# Tuning a nanobody against L-rhamnose mutarotase

The target was L-rhamnose mutarotase from Alphaproteobacteria: MDLAAESATLEAYDDAHATGQTPRAVIKALHRHGIAEMEIFRAGHRLVMILHLGEEFDPAGLAESERTDPDLAAWQLRMTTLQRAPFGDGEPWPEAHAVFRLSDHLSNKEMT

Starting nanobody, numbered sequentially: QVKLEESGGGLVQAGRSLRLSCAASEHLSSFYAMGWFRQAPGKERESVAVIASGSDGASYADSVKGRFTISRDNAKKTLYLQMNSLKPEDTAVYYCAALDVDYPLYISWGQGTQVTVSS

Every structure and every effect on binding described here came from computation, and none was measured.

## The CDR2 and CDR3 loops

The first mutant was S59T/P104Y/L105T/Y106W, and by the model's reckoning it was a far weaker binder than the starting design. Binder S59 had rested against target P70 and D71 and hydrogen-bonded to D71, while binder L105 lay against target M1, A85 and P92. Binder P104 and Y106 had only grazed target T80. The mutant could not be placed reliably on the target. Shortening the leucine may have cost nonpolar contact, but no single change could be blamed.

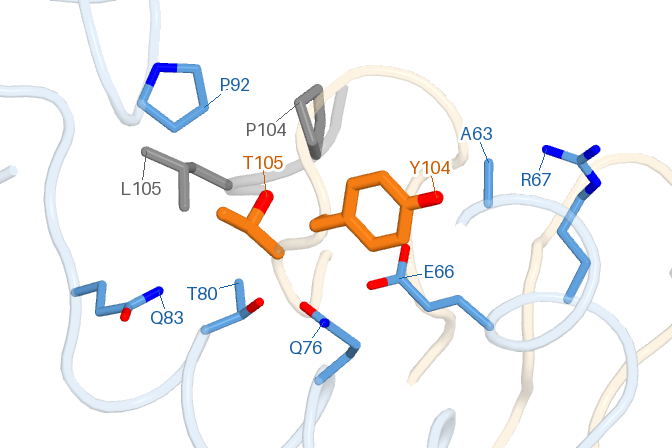
L105T and P104Y laid onto the earlier pose, with old side chains in gray, new ones in orange, and target residues including Q76, T80 and P92 in blue. These views use one predicted model apiece and draw its polar contacts as dashes; only those that persist from model to model count as bonds in the text.

A52W/G57W/S59M/L105F appeared severely detrimental to predicted binding. In the binder's CDR2, A52 had sat against target T68, G57 had brushed target P70, and S59 had bonded to target D71. Methionine cannot replace that hydroxyl, and tryptophans at such small positions could have crowded the loop. With no trustworthy structure for the mutant, this remained a guess, and the effect of L105F in CDR3 was unknown.

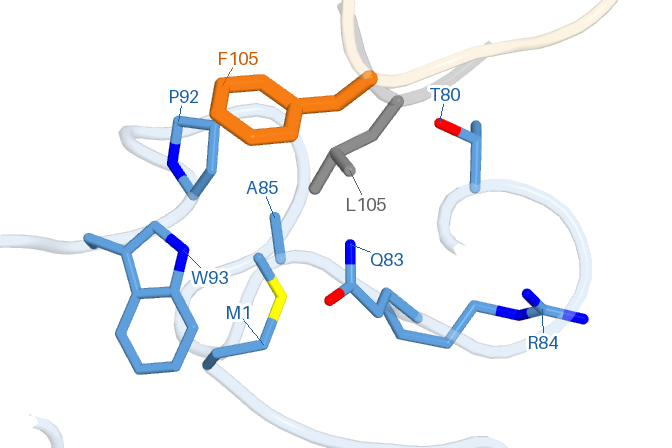
L105F superimposed on the earlier pose, near target M1, R84, A85 and P92.

## CDR1 and the helix around target Q76

For A33N, in CDR1, the computed call was better. The alanine had simply touched target A73. Asparagine kept that contact and added hydrogen bonds to target Q76 and the backbone of target E66. Its short amide can both donate and accept hydrogen bonds, which probably suited polar groups that a methyl could not satisfy.

Nearby, binder S53 gained a backbone hydrogen bond with target R67, binder V101 met R67 as binder Y32 let go of it, and binder A52 reached target P70. A33N was carried forward.

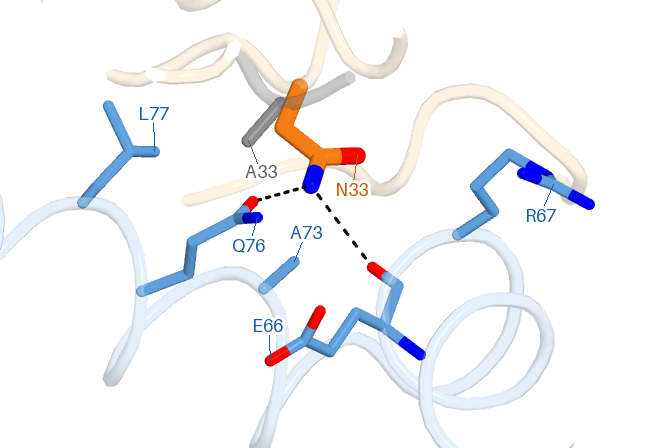
A33N among target E66, R67, A73, Q76 and L77.

With L99A added in CDR3, the model predicted a weaker binder than the best design so far. The leucine had spanned target Q76, L77 and T80, whereas alanine hardly reached L77. Binder I107 also lost target T81, although binder L105 picked up target M1. The likely cost was poorer coverage of the helix, with too little in this background to compensate.

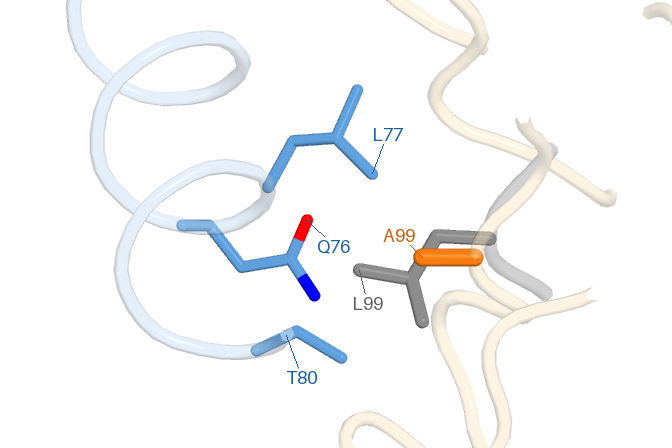
L99A facing target Q76, L77 and T80.

G54S/L99A/D102W/L105K looked highly damaging to modelled binding. Binder G54 had shared a backbone hydrogen bond with target R67, which binder D102 only skimmed. The mutant also gave up binder L99 on the helix and put a charge in place of binder L105, which had been lying on target G90 and P92. Losing both leucines was a plausible problem, but no dependable pose emerged to check it.

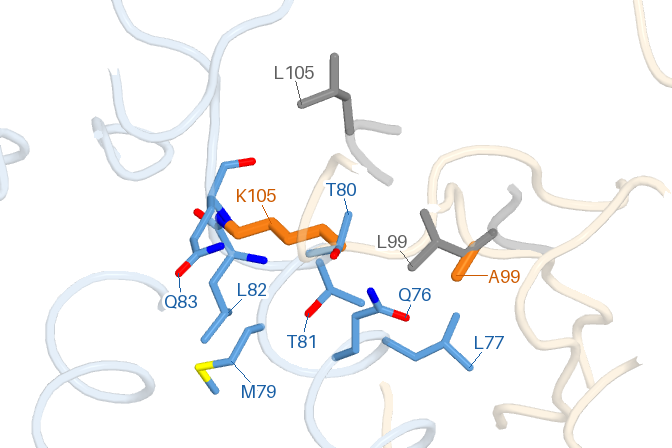
L105K and L99A overlaid on the earlier pose, beside target Q76, L77, T80 and Q83.

## The CDR3 tip and the CDR2 backbone

Y103R drew a predicted call of no real difference. Neither tyrosine nor arginine held a steady contact from this CDR3 position, which fitted the result. Binder L105 gained contact with target Q83 and R84 without apparent benefit, and the mutant was set aside.

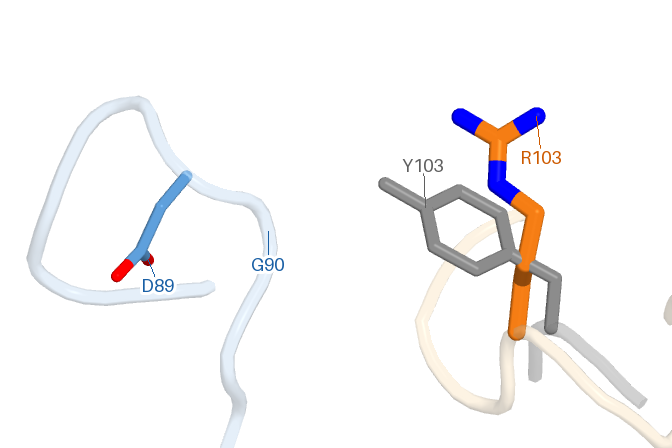
Y103R with target D89 and G90.

The model judged V50M/A52Q/S53Y/L99F a much weaker binder than the best design so far. In CDR2, binder V50 had fitted against target A73, A74 and L77, binder A52 against target T68 and P70, and binder S53 along the backbone of target R67. Binder L99 had covered the helix around target Q76. Every replacement was larger, so overfilling a close fit was a reasonable suspicion, though the mutant's placement was too uncertain to show it.

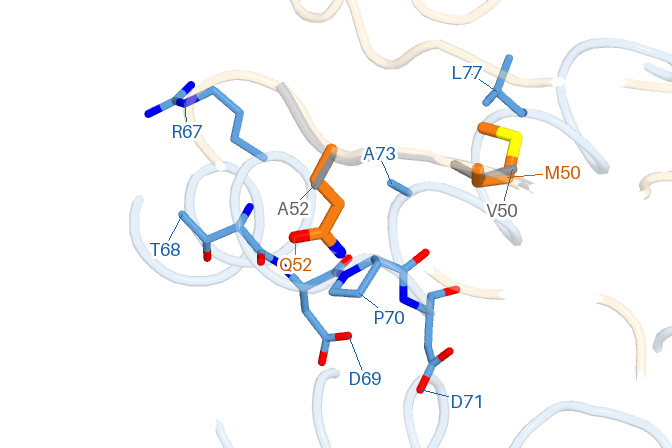
V50M and A52Q mapped onto the earlier pose, near target T68, P70, A73 and L77.

S53A appeared inconsequential for predicted binding. The hydrogen bond to target R67 ran from backbone to backbone, and alanine made it just as serine had. The hydroxyl therefore seemed dispensable, but removing it brought no gain, so the binder kept S53.

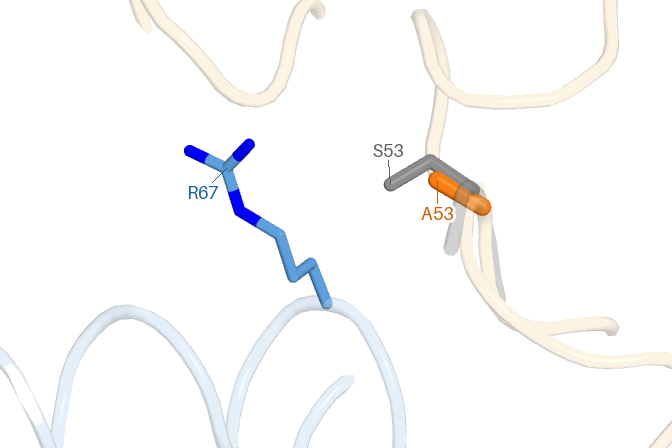
S53A next to target R67.

## CDR3 between the helix and the target's loop

For G54A/L99A/D100Y/Y103R, the computed verdict was better. Binder A54 kept the backbone bond with target R67 and now also rested against that residue. Binder Y100 hydrogen-bonded through its backbone to target Q76, where the aspartate had made no lasting contact. Binder R103 formed a salt bridge with target E91, and binder L105 spread onto target M1, Q83 and R84. Binder A99 retained only target T80 from the leucine's contacts.

Tested alone, L99A had hurt and Y103R had been neutral. Either the other changes outweighed the lost leucine, or together they let CDR3 settle differently, as the new salt bridge suggested. No change could take sole credit, and all four joined A33N in the best design so far.

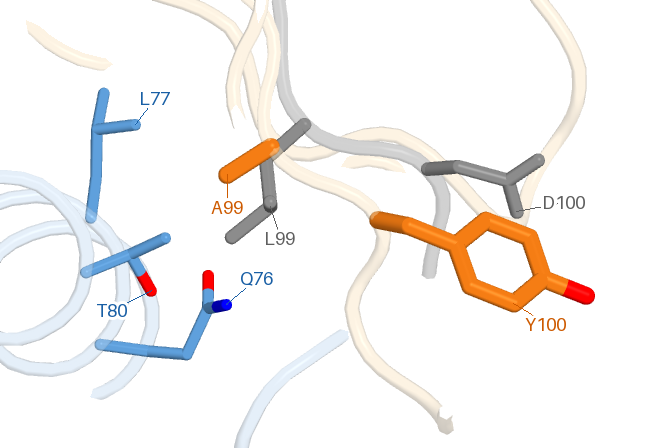
L99A and D100Y alongside target Q76, L77 and T80.

By the model's estimate, F31I/A99S/R103E/L105S bound more weakly than that design. Reversing the charge at binder position 103 removed the salt bridge with target E91. Binder L105 had touched target M1, T80, Q83, R84, A85 and P92 and bonded to the backbone of target G90, while serine managed only a hydrogen bond to that backbone.

Those losses probably outweighed the new hydrogen bonds from binder S99 to target Q76 and from the backbone at binder P104 to target T80. Binder position 31 had no steady contact either way.

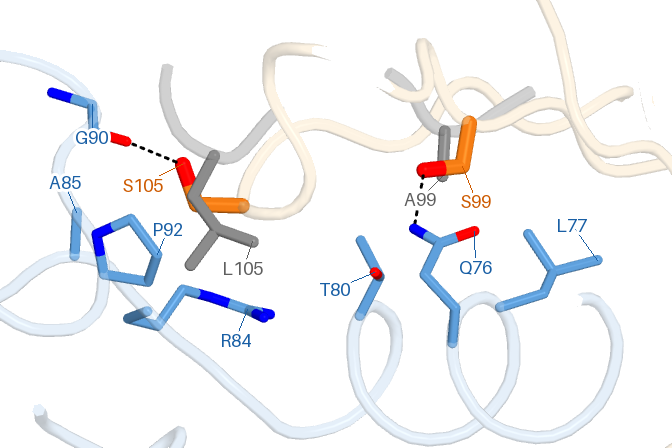
L105S and A99S with target Q76, T80, R84, G90 and P92.

## Around target R67 to D71

A52P, in CDR2, appeared detrimental to computed binding. Proline kept the alanine's contact with target T68 and added P70 and A73, while binder D102 gained a salt bridge with target R67. The contacts did not explain the decline. Proline restricts the backbone and lacks an amide hydrogen, so strain in the loop was one possibility.

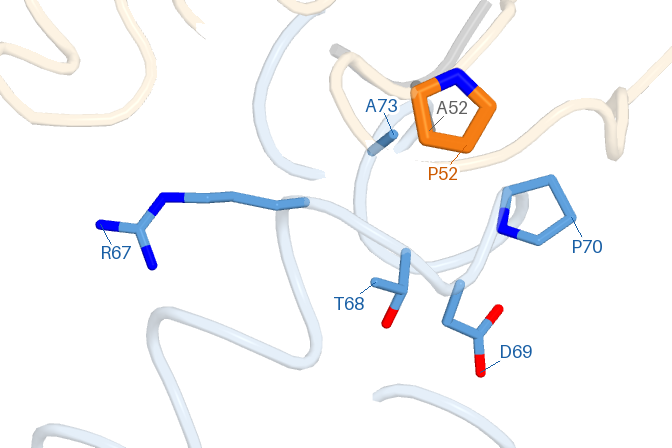
A52P beside target R67, T68, P70 and A73.

The predicted call on V101A was worse. This CDR3 valine had leaned on target R67, and alanine made no steady contact. Arginine offers a long nonpolar stem as well as a charged tip, so a branched hydrophobic side chain was plausibly a useful neighbor for it.

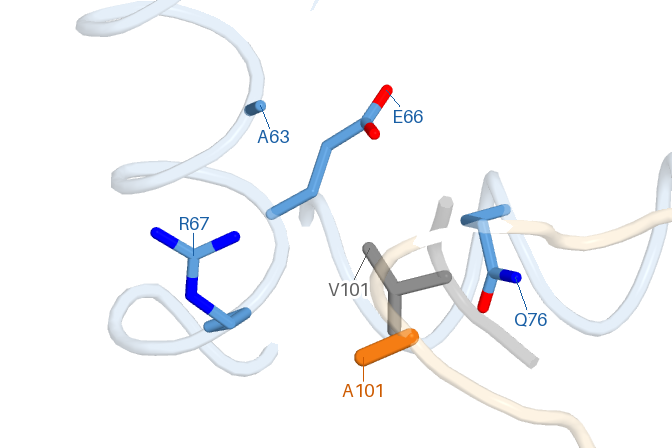
V101A near target A63, E66, R67 and Q76.

The model rated S59T, in CDR2, a weaker binder than the best design so far. Threonine preserved both the contact with target P70 and the hydrogen bond to target D71, and binder D102 gained a salt bridge with target R67. Nothing in these contacts accounted for the cost of the extra methyl group.

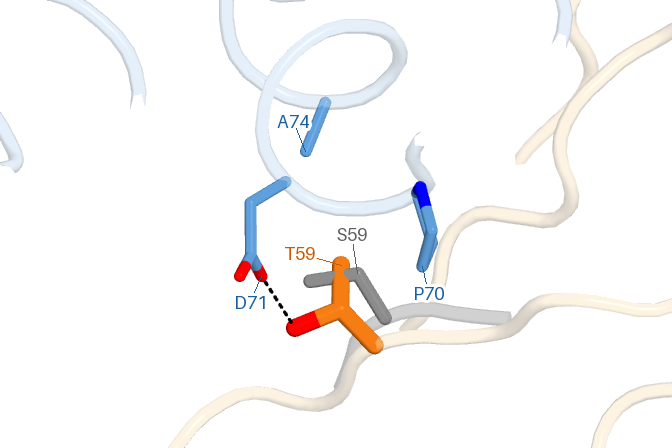
S59T with target P70, D71 and A74.

N33V/S55G/Y100D/V101S appeared very harmful to predicted binding. Valine at binder position 33 touched target A73 and L77 but could not supply the asparagine's hydrogen bonds to target E66 and Q76. Binder G55 lost the bond to target T68, and binder D100 and S101 no longer held target Q76 and R67, respectively.

Binder V50 also came off target L77, and binder S53 lost its backbone bond to target R67, though binder S59 gained packing against target D71. The large drop probably reflected losses across all three loops.

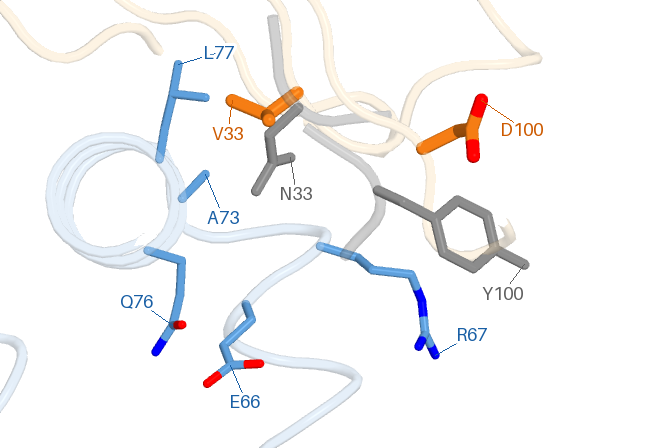
N33V and Y100D among target E66, A73, Q76 and L77.

For S30Q, in CDR1, the modelled verdict was worse. The serine had only brushed target R67, and glutamine found no stable partner. So marginal a contact offered little explanation.

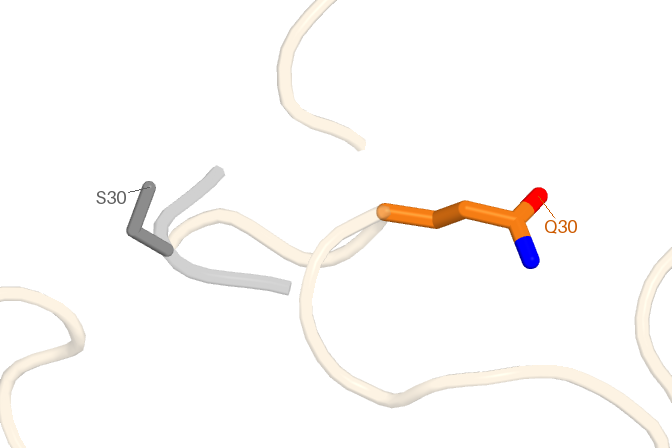
S30Q with the old binder laid onto the new pose and no target residue close enough to draw.

By the model's reckoning, S55G alone was a weaker binder than the best design so far. This CDR2 serine had sat against target T68 and hydrogen-bonded to its backbone, whereas glycine merely grazed target R67. A new backbone bond from binder P104 to target T80 evidently did not compensate. The missing hydroxyl was the likely cause, perhaps along with a more flexible loop.

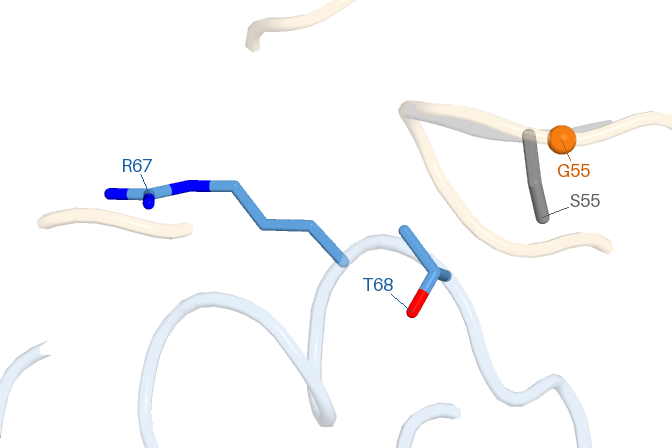
S55G beside target R67 and T68.

## The whole interface

The best design overall carried A33N/G54A/L99A/D100Y/Y103R. It was predicted to bind far better than the start, and its interface was modelled with confidence.

Final sequence: QVKLEESGGGLVQAGRSLRLSCAASEHLSSFYNMGWFRQAPGKERESVAVIASASDGASYADSVKGRFTISRDNAKKTLYLQMNSLKPEDTAVYYCAAAYVDRPLYISWGQGTQVTVSS

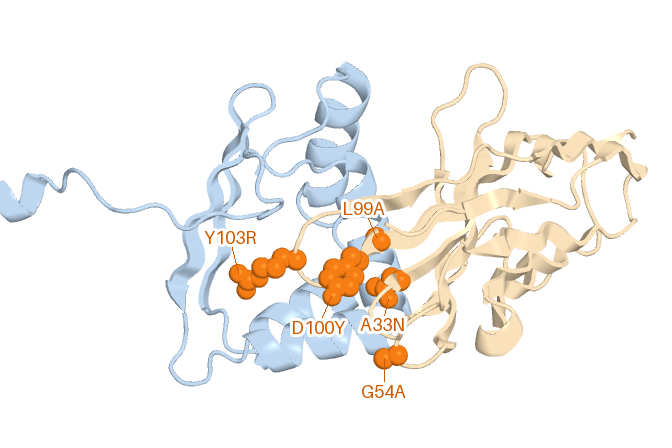
The final complex, with the target in pale blue, the binder in pale orange, and side chains that differ from the start as orange spheres.

Along the target helix from A73 to T81, the predictions favored nonpolar cover from binder F37, V50, I107 and W109, although none of these was changed alone. Beside that patch, they favored asparagine at binder position 33 to bond with target E66 and Q76, the only gain traced to a single change.

Around target R67 to D71, they favored a compact CDR2, with alanine at 52, small residues making backbone bonds at 53 and 54, and serines at 55 and 59. In CDR3, the preferred arrangement had V101 against target R67, R103 paired with target E91, and a hydrophobic L105 across the target's loop. Binder A54, A99, Y100 and R103 were supported only as a set.

The predictions argued against trimming binder S55 or V101, and against proline at 52, threonine at 59 or glutamine at 30. Combinations that loaded CDR2 with bulky residues or replaced binder L105 also fared poorly.